Nanobody recognition of the chaperone NapD

A glutamate projects from one helix of NapD, carrying a negative charge beside a patch of alanine, methionine, proline and isoleucine. This mixed surface, on the protein from Hyphomicrobiales, is the site approached by a 115-residue nanobody. All structures and outcomes here are computational predictions, and none has been measured or tested by experiment.

Target sequence: MHEAVVISSLIVHARPAEMAVVRAAIAAMPGAEIHADDAAGRLIVVLETVSDRELTEMTTAIGAIGGVVGVNLVYHHTEGSAAKPAQPIRE

Starting nanobody: QVQLVESGGGLVQAGGSLRLSCAASGFTISGSWAAWYRQAPGKEREWVAAINPSGSRTKYADSVKGRFTISRDNAKNTVYLQMNSLKPEDTAVYYCYVLGRAEYWGQGTQVTVSA

Predicted complex (target, then binder):
């Protein structure tokens, strides 16, 4: 059975003092890649997940890491079904 | 009452195997990212293995690849670590770690590997 693959880009906002901890936690997550980060505490993270549900679950998990103050979904694309532009997640 | 409880630790000879379990109560691990960490005496806590919410992807520290296997059974609300070909260097307290809507740590289970 061929399942859809969801590829997503996130901006993760972390307190600068906790960047090392946040970076290490994200690097340990299967399907996650850190593409960029800066001294202000922003990380650009690309996730590959098996579904939109897992995307939501992983985004929630990243938000729970100590030192993370926000996670913004910028874009996602589902392979094997119609592409859908990201909607900003606020509140 | 919310907690993670590790079990399955103990004393084992080098080359042996142990299976650790991490049972969650008071919350459901379905949909959470989970991992095992360990801390040897006098050393920093280190990441060992991780598994995504669906169980479809895993990742391991280089020091345990090929010897340890992380798995989950969401119906039993439990995460496992199968540890094979154990070495004295694997001696540590092993901690279960779950990230979902919140961050949860277990109390740890001791693993001691004798030469």
């Amino acid at each position: 059975m061929h399942e859809a693959v969801v590829i997503s880009s996130l901006i993760v906002h972390a307190r600068p003092a906790e960047m090392a901890v946040v970076r290490a936690a994200i690097a340990a997550m299967p399907g996650a890649e850190i593409h960029a980060d800066d001294a202000a505490g922003r990380l650009i993270v690309v996730l590959e997940t098996v579904s939109d549900r897992e995307l939501t679950e992983m985004t929630t998990a990243i938000g729970a890491i100590g030192g993370v103050v926000g996670v913004n979904l910028v874009y996602h694309h589902t392979e094997g079904s119609a592409a859908k532009p990201a909607q900003p997640i606020r509140e | 009452q919310v907690q993670l409880v590790e079990s399955g630790g103990g004393l084992v000879q080098a080359g042996g195997s142990l299976r650790l379990s991490c049972a969650a109560s008071g919350f459901t691990i379905s949909g959470s990212w989970a991992a095992w960490y360990r801390q040897a005496p006098g050393k920093e806590r280190e990441w060992v293995a991780a598994i995504n919410p669906s169980g479809s992807r895993t990742k391991y520290a280089d020091s345990v690849k090929g010897r340890f296997t992380i798995s989950r059974d969401n119906a039993k609300n439990t995460v496992y670590l199968q540890m094979n070909s154990l070495k004295p260097e694997d001696t540590a307290v092993y901690y279960c770690y779950v990230l979902g809507r919140a961050e949860y740590w277990g109390q740890g289970t001791q693993v001691t590997v004798s030469a």

Residues are numbered sequentially along each chain, without an antibody numbering scheme. Each step makes one edit to the template, the best nanobody so far, and is compared with it.

Step 1. R to T at position 57, in CDR2, scores far below the template. The arginine forms a salt bridge with target E48, hydrogen-bonds to its backbone and rests against target P30. Threonine, short and uncharged, keeps only the P30 contact, and binder S54 also loses its hydrogen bonds to target E54. Reach and charge both appear to matter here.

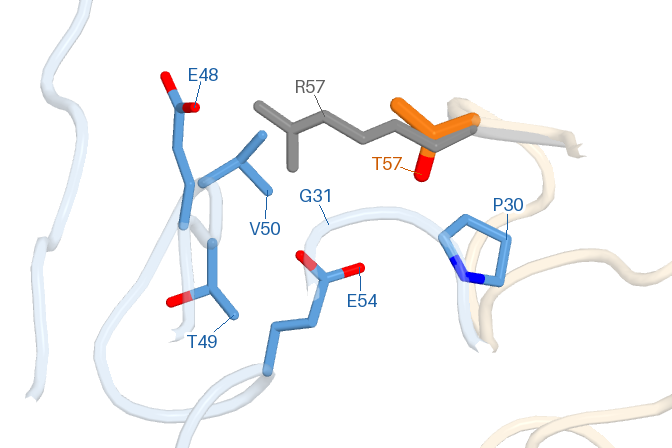
R to T at position 57 near target P30, E48 and E54, with the old side chain gray, the new one orange and target residues blue. Dashes in these pictures mark polar contacts in a single prediction; a bond that most other predictions lack is treated as absent in the text.

Step 2. K to L at position 59, in CDR2, is predicted to weaken binding greatly. The lysine lies across target A28 and P30 and donates a hydrogen bond to the backbone of A27. Leucine has no such donor. The nanobody shifts, bringing the leucine to target A24 and A25 and taking binder W33 and W47 off target A28.

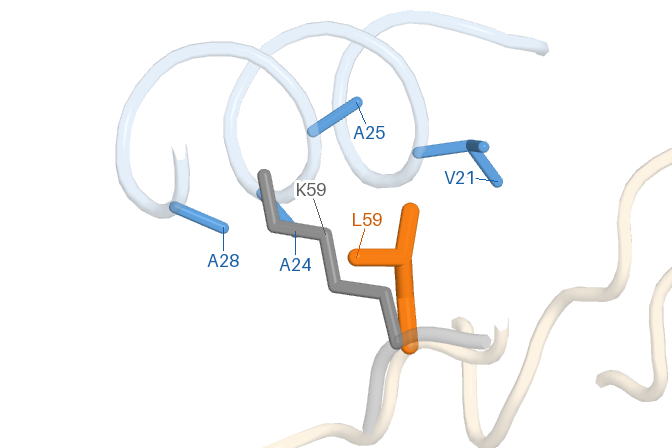
K to L at position 59 near target A24, A25 and A28, with the old binder overlaid on the new pose.

Step 3. N to S at position 52, in CDR2, scores level with the template, which is retained. Serine gives up the asparagine's packing against target E54 but preserves the hydrogen bond, while binder W33 and A50 gain contact with target P30. Either small polar side chain seems adequate.

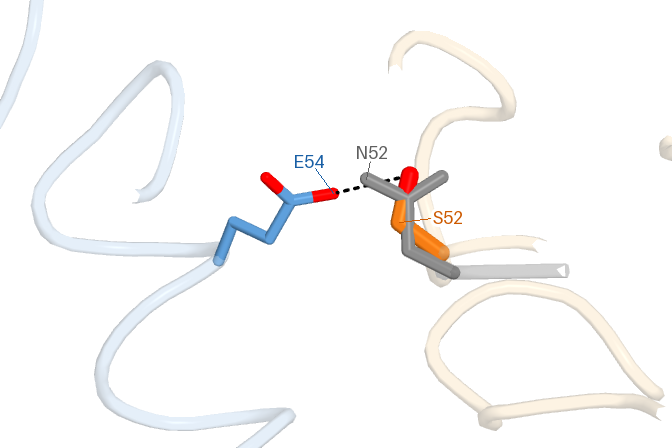
N to S at position 52 beside target E54.

Step 4. P to R at position 53, in CDR2, is computed to be strongly unfavorable. The proline fits against the target helix bearing E54, E57 and M58. Although those glutamates might seem to invite arginine, the variant has no reliable pose. Proline's compact shape or its restraint of the loop may matter more than charge pairing.

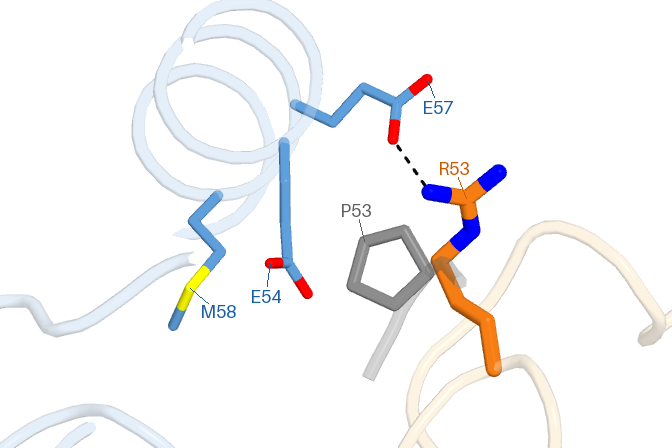
P to R at position 53 with target E54, E57 and M58.

Step 5. L to P at position 99, in CDR3, scores far below the template. The leucine covers a nonpolar patch formed by target A61, A64 and I65. With proline, the nanobody cannot be placed with confidence, plausibly because the ring reaches less far and constrains the backbone.

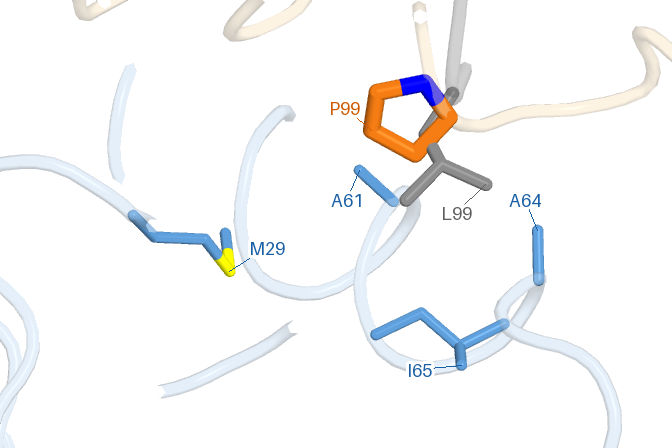
L to P at position 99 with target M29, A61, A64 and I65.

Step 6. P to H at position 53 is predicted to weaken binding. Histidine touches and hydrogen-bonds to target E54, but the proline's contacts with target E57 and M58 disappear, as do the bonds from binder S54 to target E54. As with arginine, a larger polar group seems a poor exchange for the close-fitting ring.

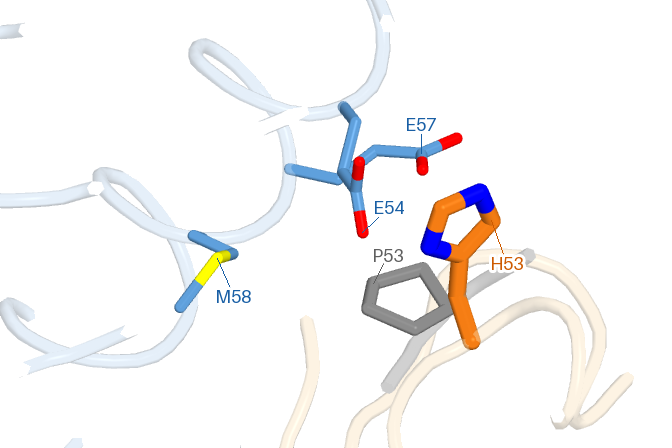
P to H at position 53 with target E54, E57 and M58.

Step 7. For R to V at position 57, the computed effect is strongly unfavorable. No dependable pose emerges. Valine resembles threonine in shape and likewise cannot replace the arginine's salt bridge or hydrogen bond to target E48.

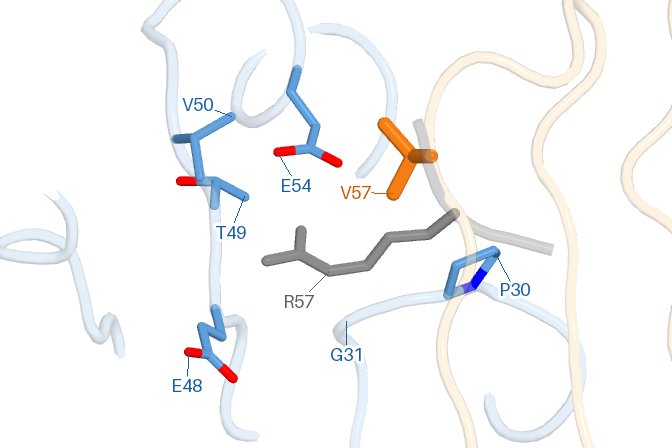
R to V at position 57 near target P30, E48 and E54.

Step 8. G to Q at position 100, in CDR3, scores above the template and is carried forward. Both residues only graze target T60, A61 and A64. Binder E103 gains a hydrogen bond to the backbone of target G66, but the contacts at position 100 do not explain the gain. Replacing a flexible glycine may steady the loop.

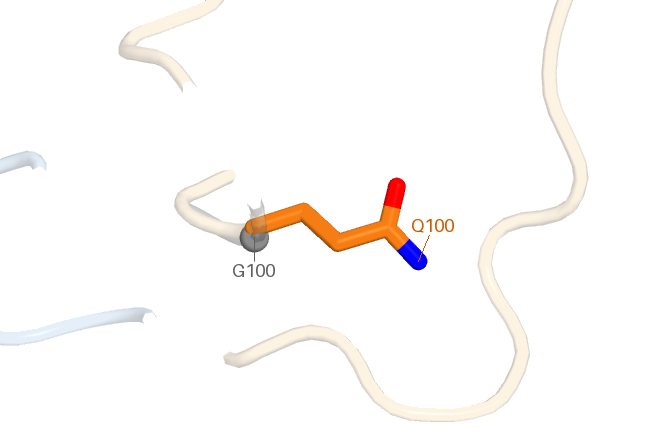
G to Q at position 100, with no target residue near enough to be drawn.

Step 9. K to L at position 59, now on the template carrying Q100, is again predicted to weaken binding greatly. This time the model settles on no trustworthy arrangement. The repeat suggests that a purely nonpolar side chain cannot stand in for a lysine that both lies along the target surface and bonds to its A27 backbone.

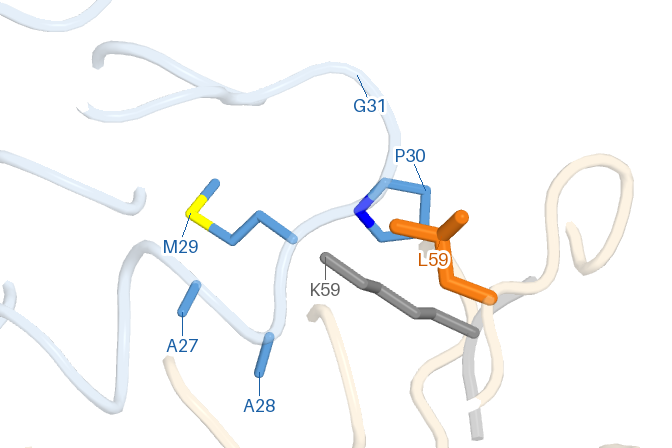
K to L at position 59 with target A27, A28 and P30.

Step 10. N to R at position 52 scores far below the template. In place of the asparagine's hydrogen bond to target E54, arginine forms a salt bridge with it and also bonds to the backbones of target P30 and E48. Binder R57, however, loses its packing and backbone bond at E48. The long side chain probably intrudes on its neighbor, a reminder that new contacts can come at the expense of established ones.

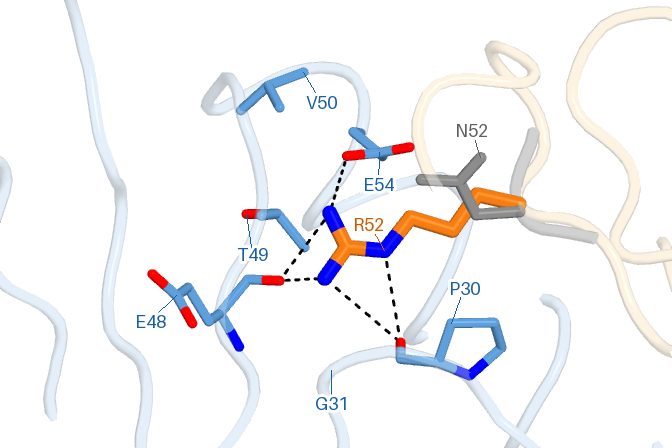
N to R at position 52 with target P30, E48 and E54.

Step 11. A to G at position 102, in CDR3, leaves predicted binding essentially unchanged and is not adopted. Either residue merely brushes target A64. The bond from binder E103 to target G66 disappears without evident cost, which argues against crediting it for the gain in step 8.

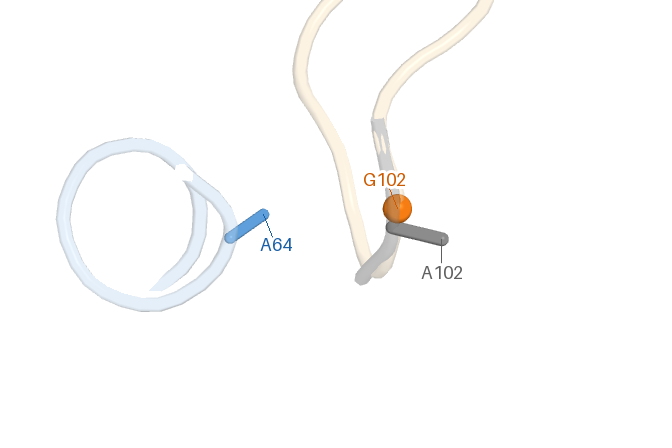
A to G at position 102 beside target A64.

Step 12. R to I at position 57 is computed to be strongly unfavorable. The arginine's attachment to target E48 gives way to an uncertain pose. Isoleucine offers more nonpolar surface than threonine or valine, yet it shares their lack of charge and reach, the likely common cause.

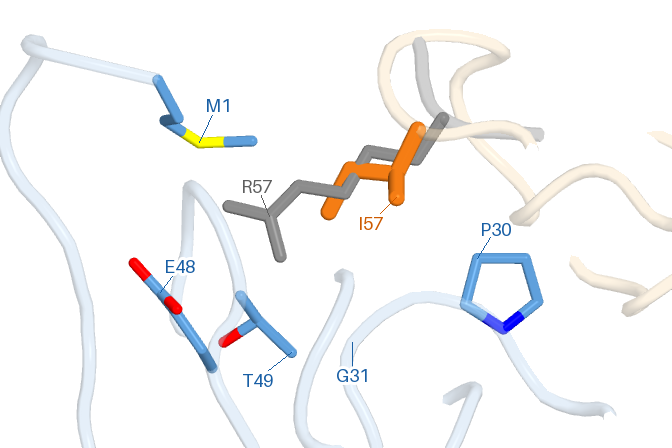
R to I at position 57 near target P30, G31 and E48.

Step 13. With L to W at position 99, the design scores far below the template. Tryptophan keeps the leucine's contacts with target A64 and I65 but leaves A61, and the nanobody moves. Binder Y37 reaches target A24, while binder N52 and P53 lose contacts with target E54 and binder R57 no longer packs against target E48. The large ring seems to be accommodated at the expense of CDR2.

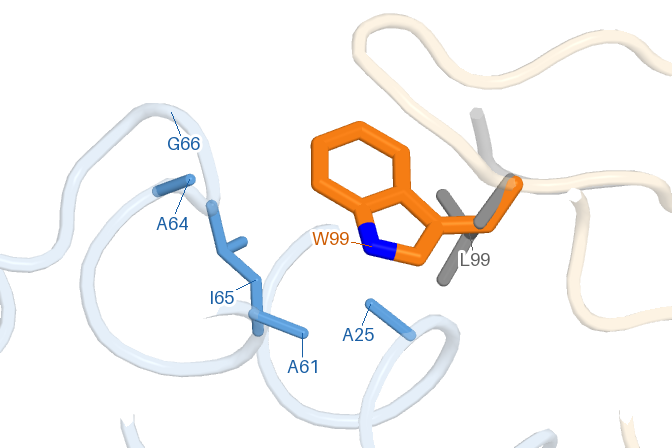
L to W at position 99 near target A61, A64 and I65, with the old binder overlaid on the new pose.

Step 14. L to F at position 99 is predicted to weaken binding. Phenylalanine retains target A61 and I65, leaves A64 and reaches A25 and M29. The pose again shifts, and binder N52 and P53 again lose contacts with target E54. The penalty is milder than for tryptophan, consistent with a smaller ring, but nonpolar character alone appears insufficient.

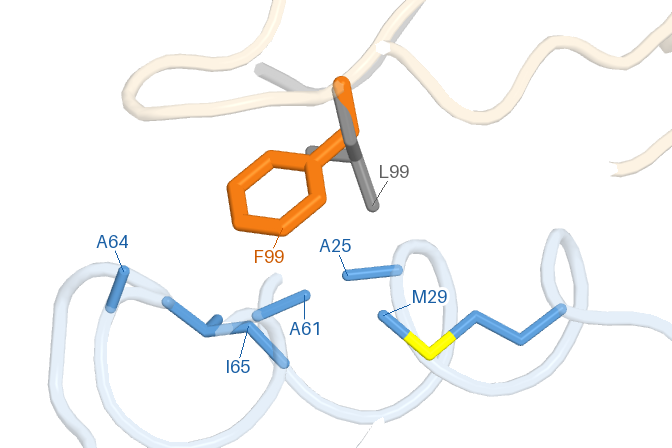
L to F at position 99 near target A25, M29, A61 and I65, with the old binder overlaid on the new pose.

Step 15. L to K at position 99 is computed to be strongly unfavorable, and the variant's placement is unresolved. The patch of target A61, A64 and I65 offers no acidic partner for a lysine. Taken together, the edits here suggest a need for both leucine's shape and its hydrophobicity.

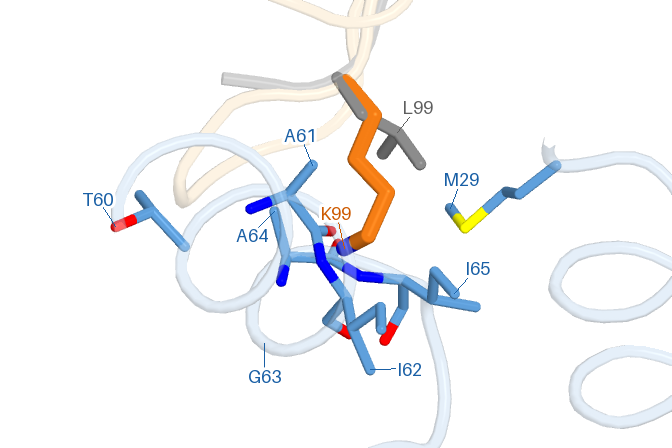
L to K at position 99 near target M29, A61, A64 and I65, with the variant overlaid on the earlier design's pose.

Step 16. Q to P at position 100 scores far below the template. Proline, like glutamine, only skims the target, but binder R57 switches its salt bridge from target E48 to E54, and binder P53 loses contact with E54. If glutamine helps by steadying CDR3, proline may fix it in an unsuitable shape.

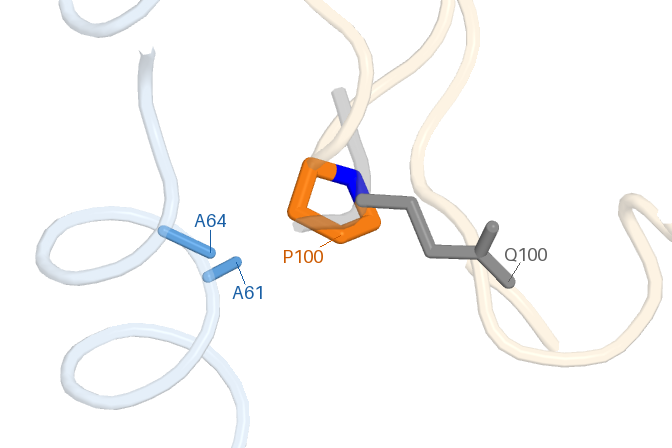
Q to P at position 100 near target A61 and A64, with the old binder overlaid on the new pose.

Step 17. W to Y at position 33, in CDR1, is predicted to strengthen binding, and the variant becomes the template. Tryptophan contacts target A28, M29 and M58. Tyrosine keeps both methionines and exchanges A28 for P30. Methionine and proline are good partners for aromatic rings, and the smaller ring may sit more comfortably among them.

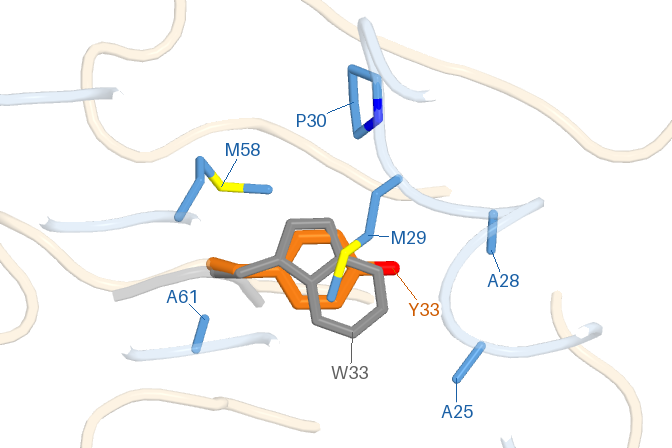
W to Y at position 33 with target A28, M29, P30 and M58.

Step 18. A to P at position 34, in CDR1, is computed to be favorable and is kept. Neither residue makes steady contact with the target. The adjacent binder Y33, however, leaves target P30, reaches A61 and gains a hydrogen bond to E54, while binder L99 picks up target M29. Binder N52 and P53 shed some packing. Proline probably acts indirectly, through a backbone shape that repositions the tyrosine.

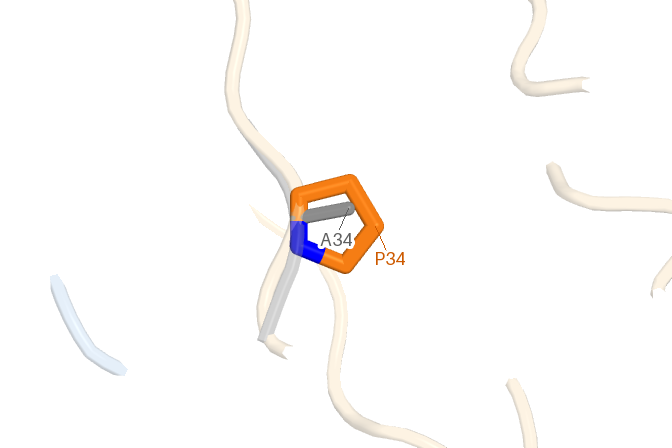
A to P at position 34, with no target residue within drawing range.

Step 19. N to I at position 52 scores below the template and is set aside. Isoleucine leans on target P30 but cannot make the asparagine's hydrogen bond to target E54. Binder Y33 loses its own bond to that glutamate, and binder P53 comes away from target E54 and E57. Alongside serine and arginine, this points to a position that wants a small hydrogen-bond donor.

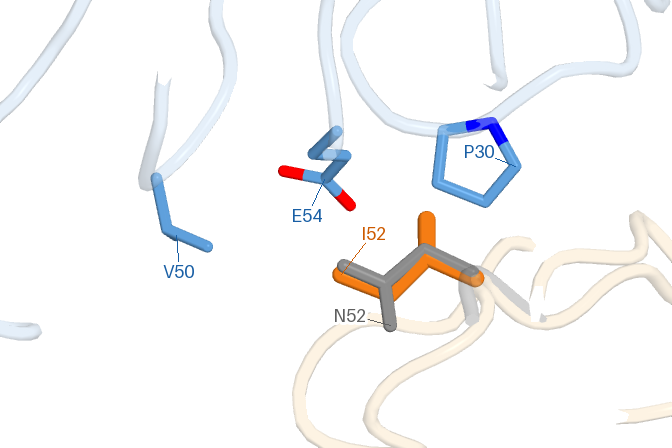
N to I at position 52 with target P30, V50 and E54.

The best design overall is the template from step 18, carrying G to Q at position 100, W to Y at position 33 and A to P at position 34. It scores far above the starting nanobody, and its interface is modeled with confidence.

Final nanobody: QVQLVESGGGLVQAGGSLRLSCAASGFTISGSYPAWYRQAPGKEREWVAAINPSGSRTKYADSVKGRFTISRDNAKNTVYLQMNSLKPEDTAVYYCYVLQRAEYWGQGTQVTVSA

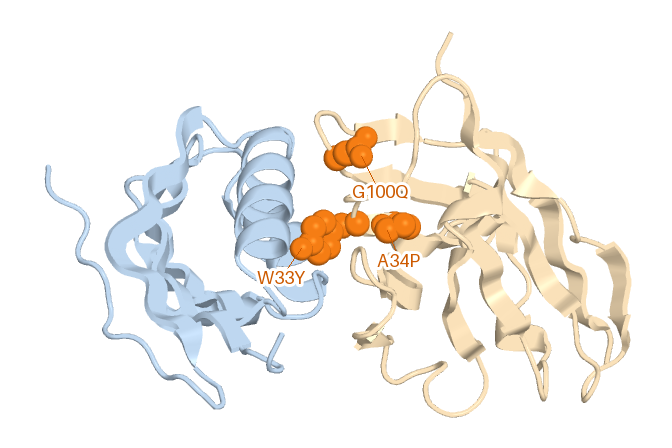
The whole final complex, with the target pale blue, the binder pale orange and side chains that differ from the start shown as orange spheres.

The predictions favor a binder that covers NapD's nonpolar patch with moderately sized side chains and supplies polar partners around it. Binder Y33 lies against target M29, M58 and A61 and bonds to E54, while binder L99 covers target M29, A61, A64 and I65. In CDR2, the preference is for asparagine or serine at position 52 to meet target E54, and compact proline at 53 against the same helix. Arginine at 57 pairs with target E48, and lysine at 59 reaches the target's A27 backbone. Proline at 34 and glutamine at 100 appear to help with little or no direct contact.

The models disfavor short uncharged residues at binder position 57, leucine at 59, larger polar residues at 53, and long or nonpolar ones at 52. They also weigh against aromatic rings, lysine or proline at 99, and proline at 100. Throughout, added contacts count for little when they displace CDR2 from the target's E48 and E54.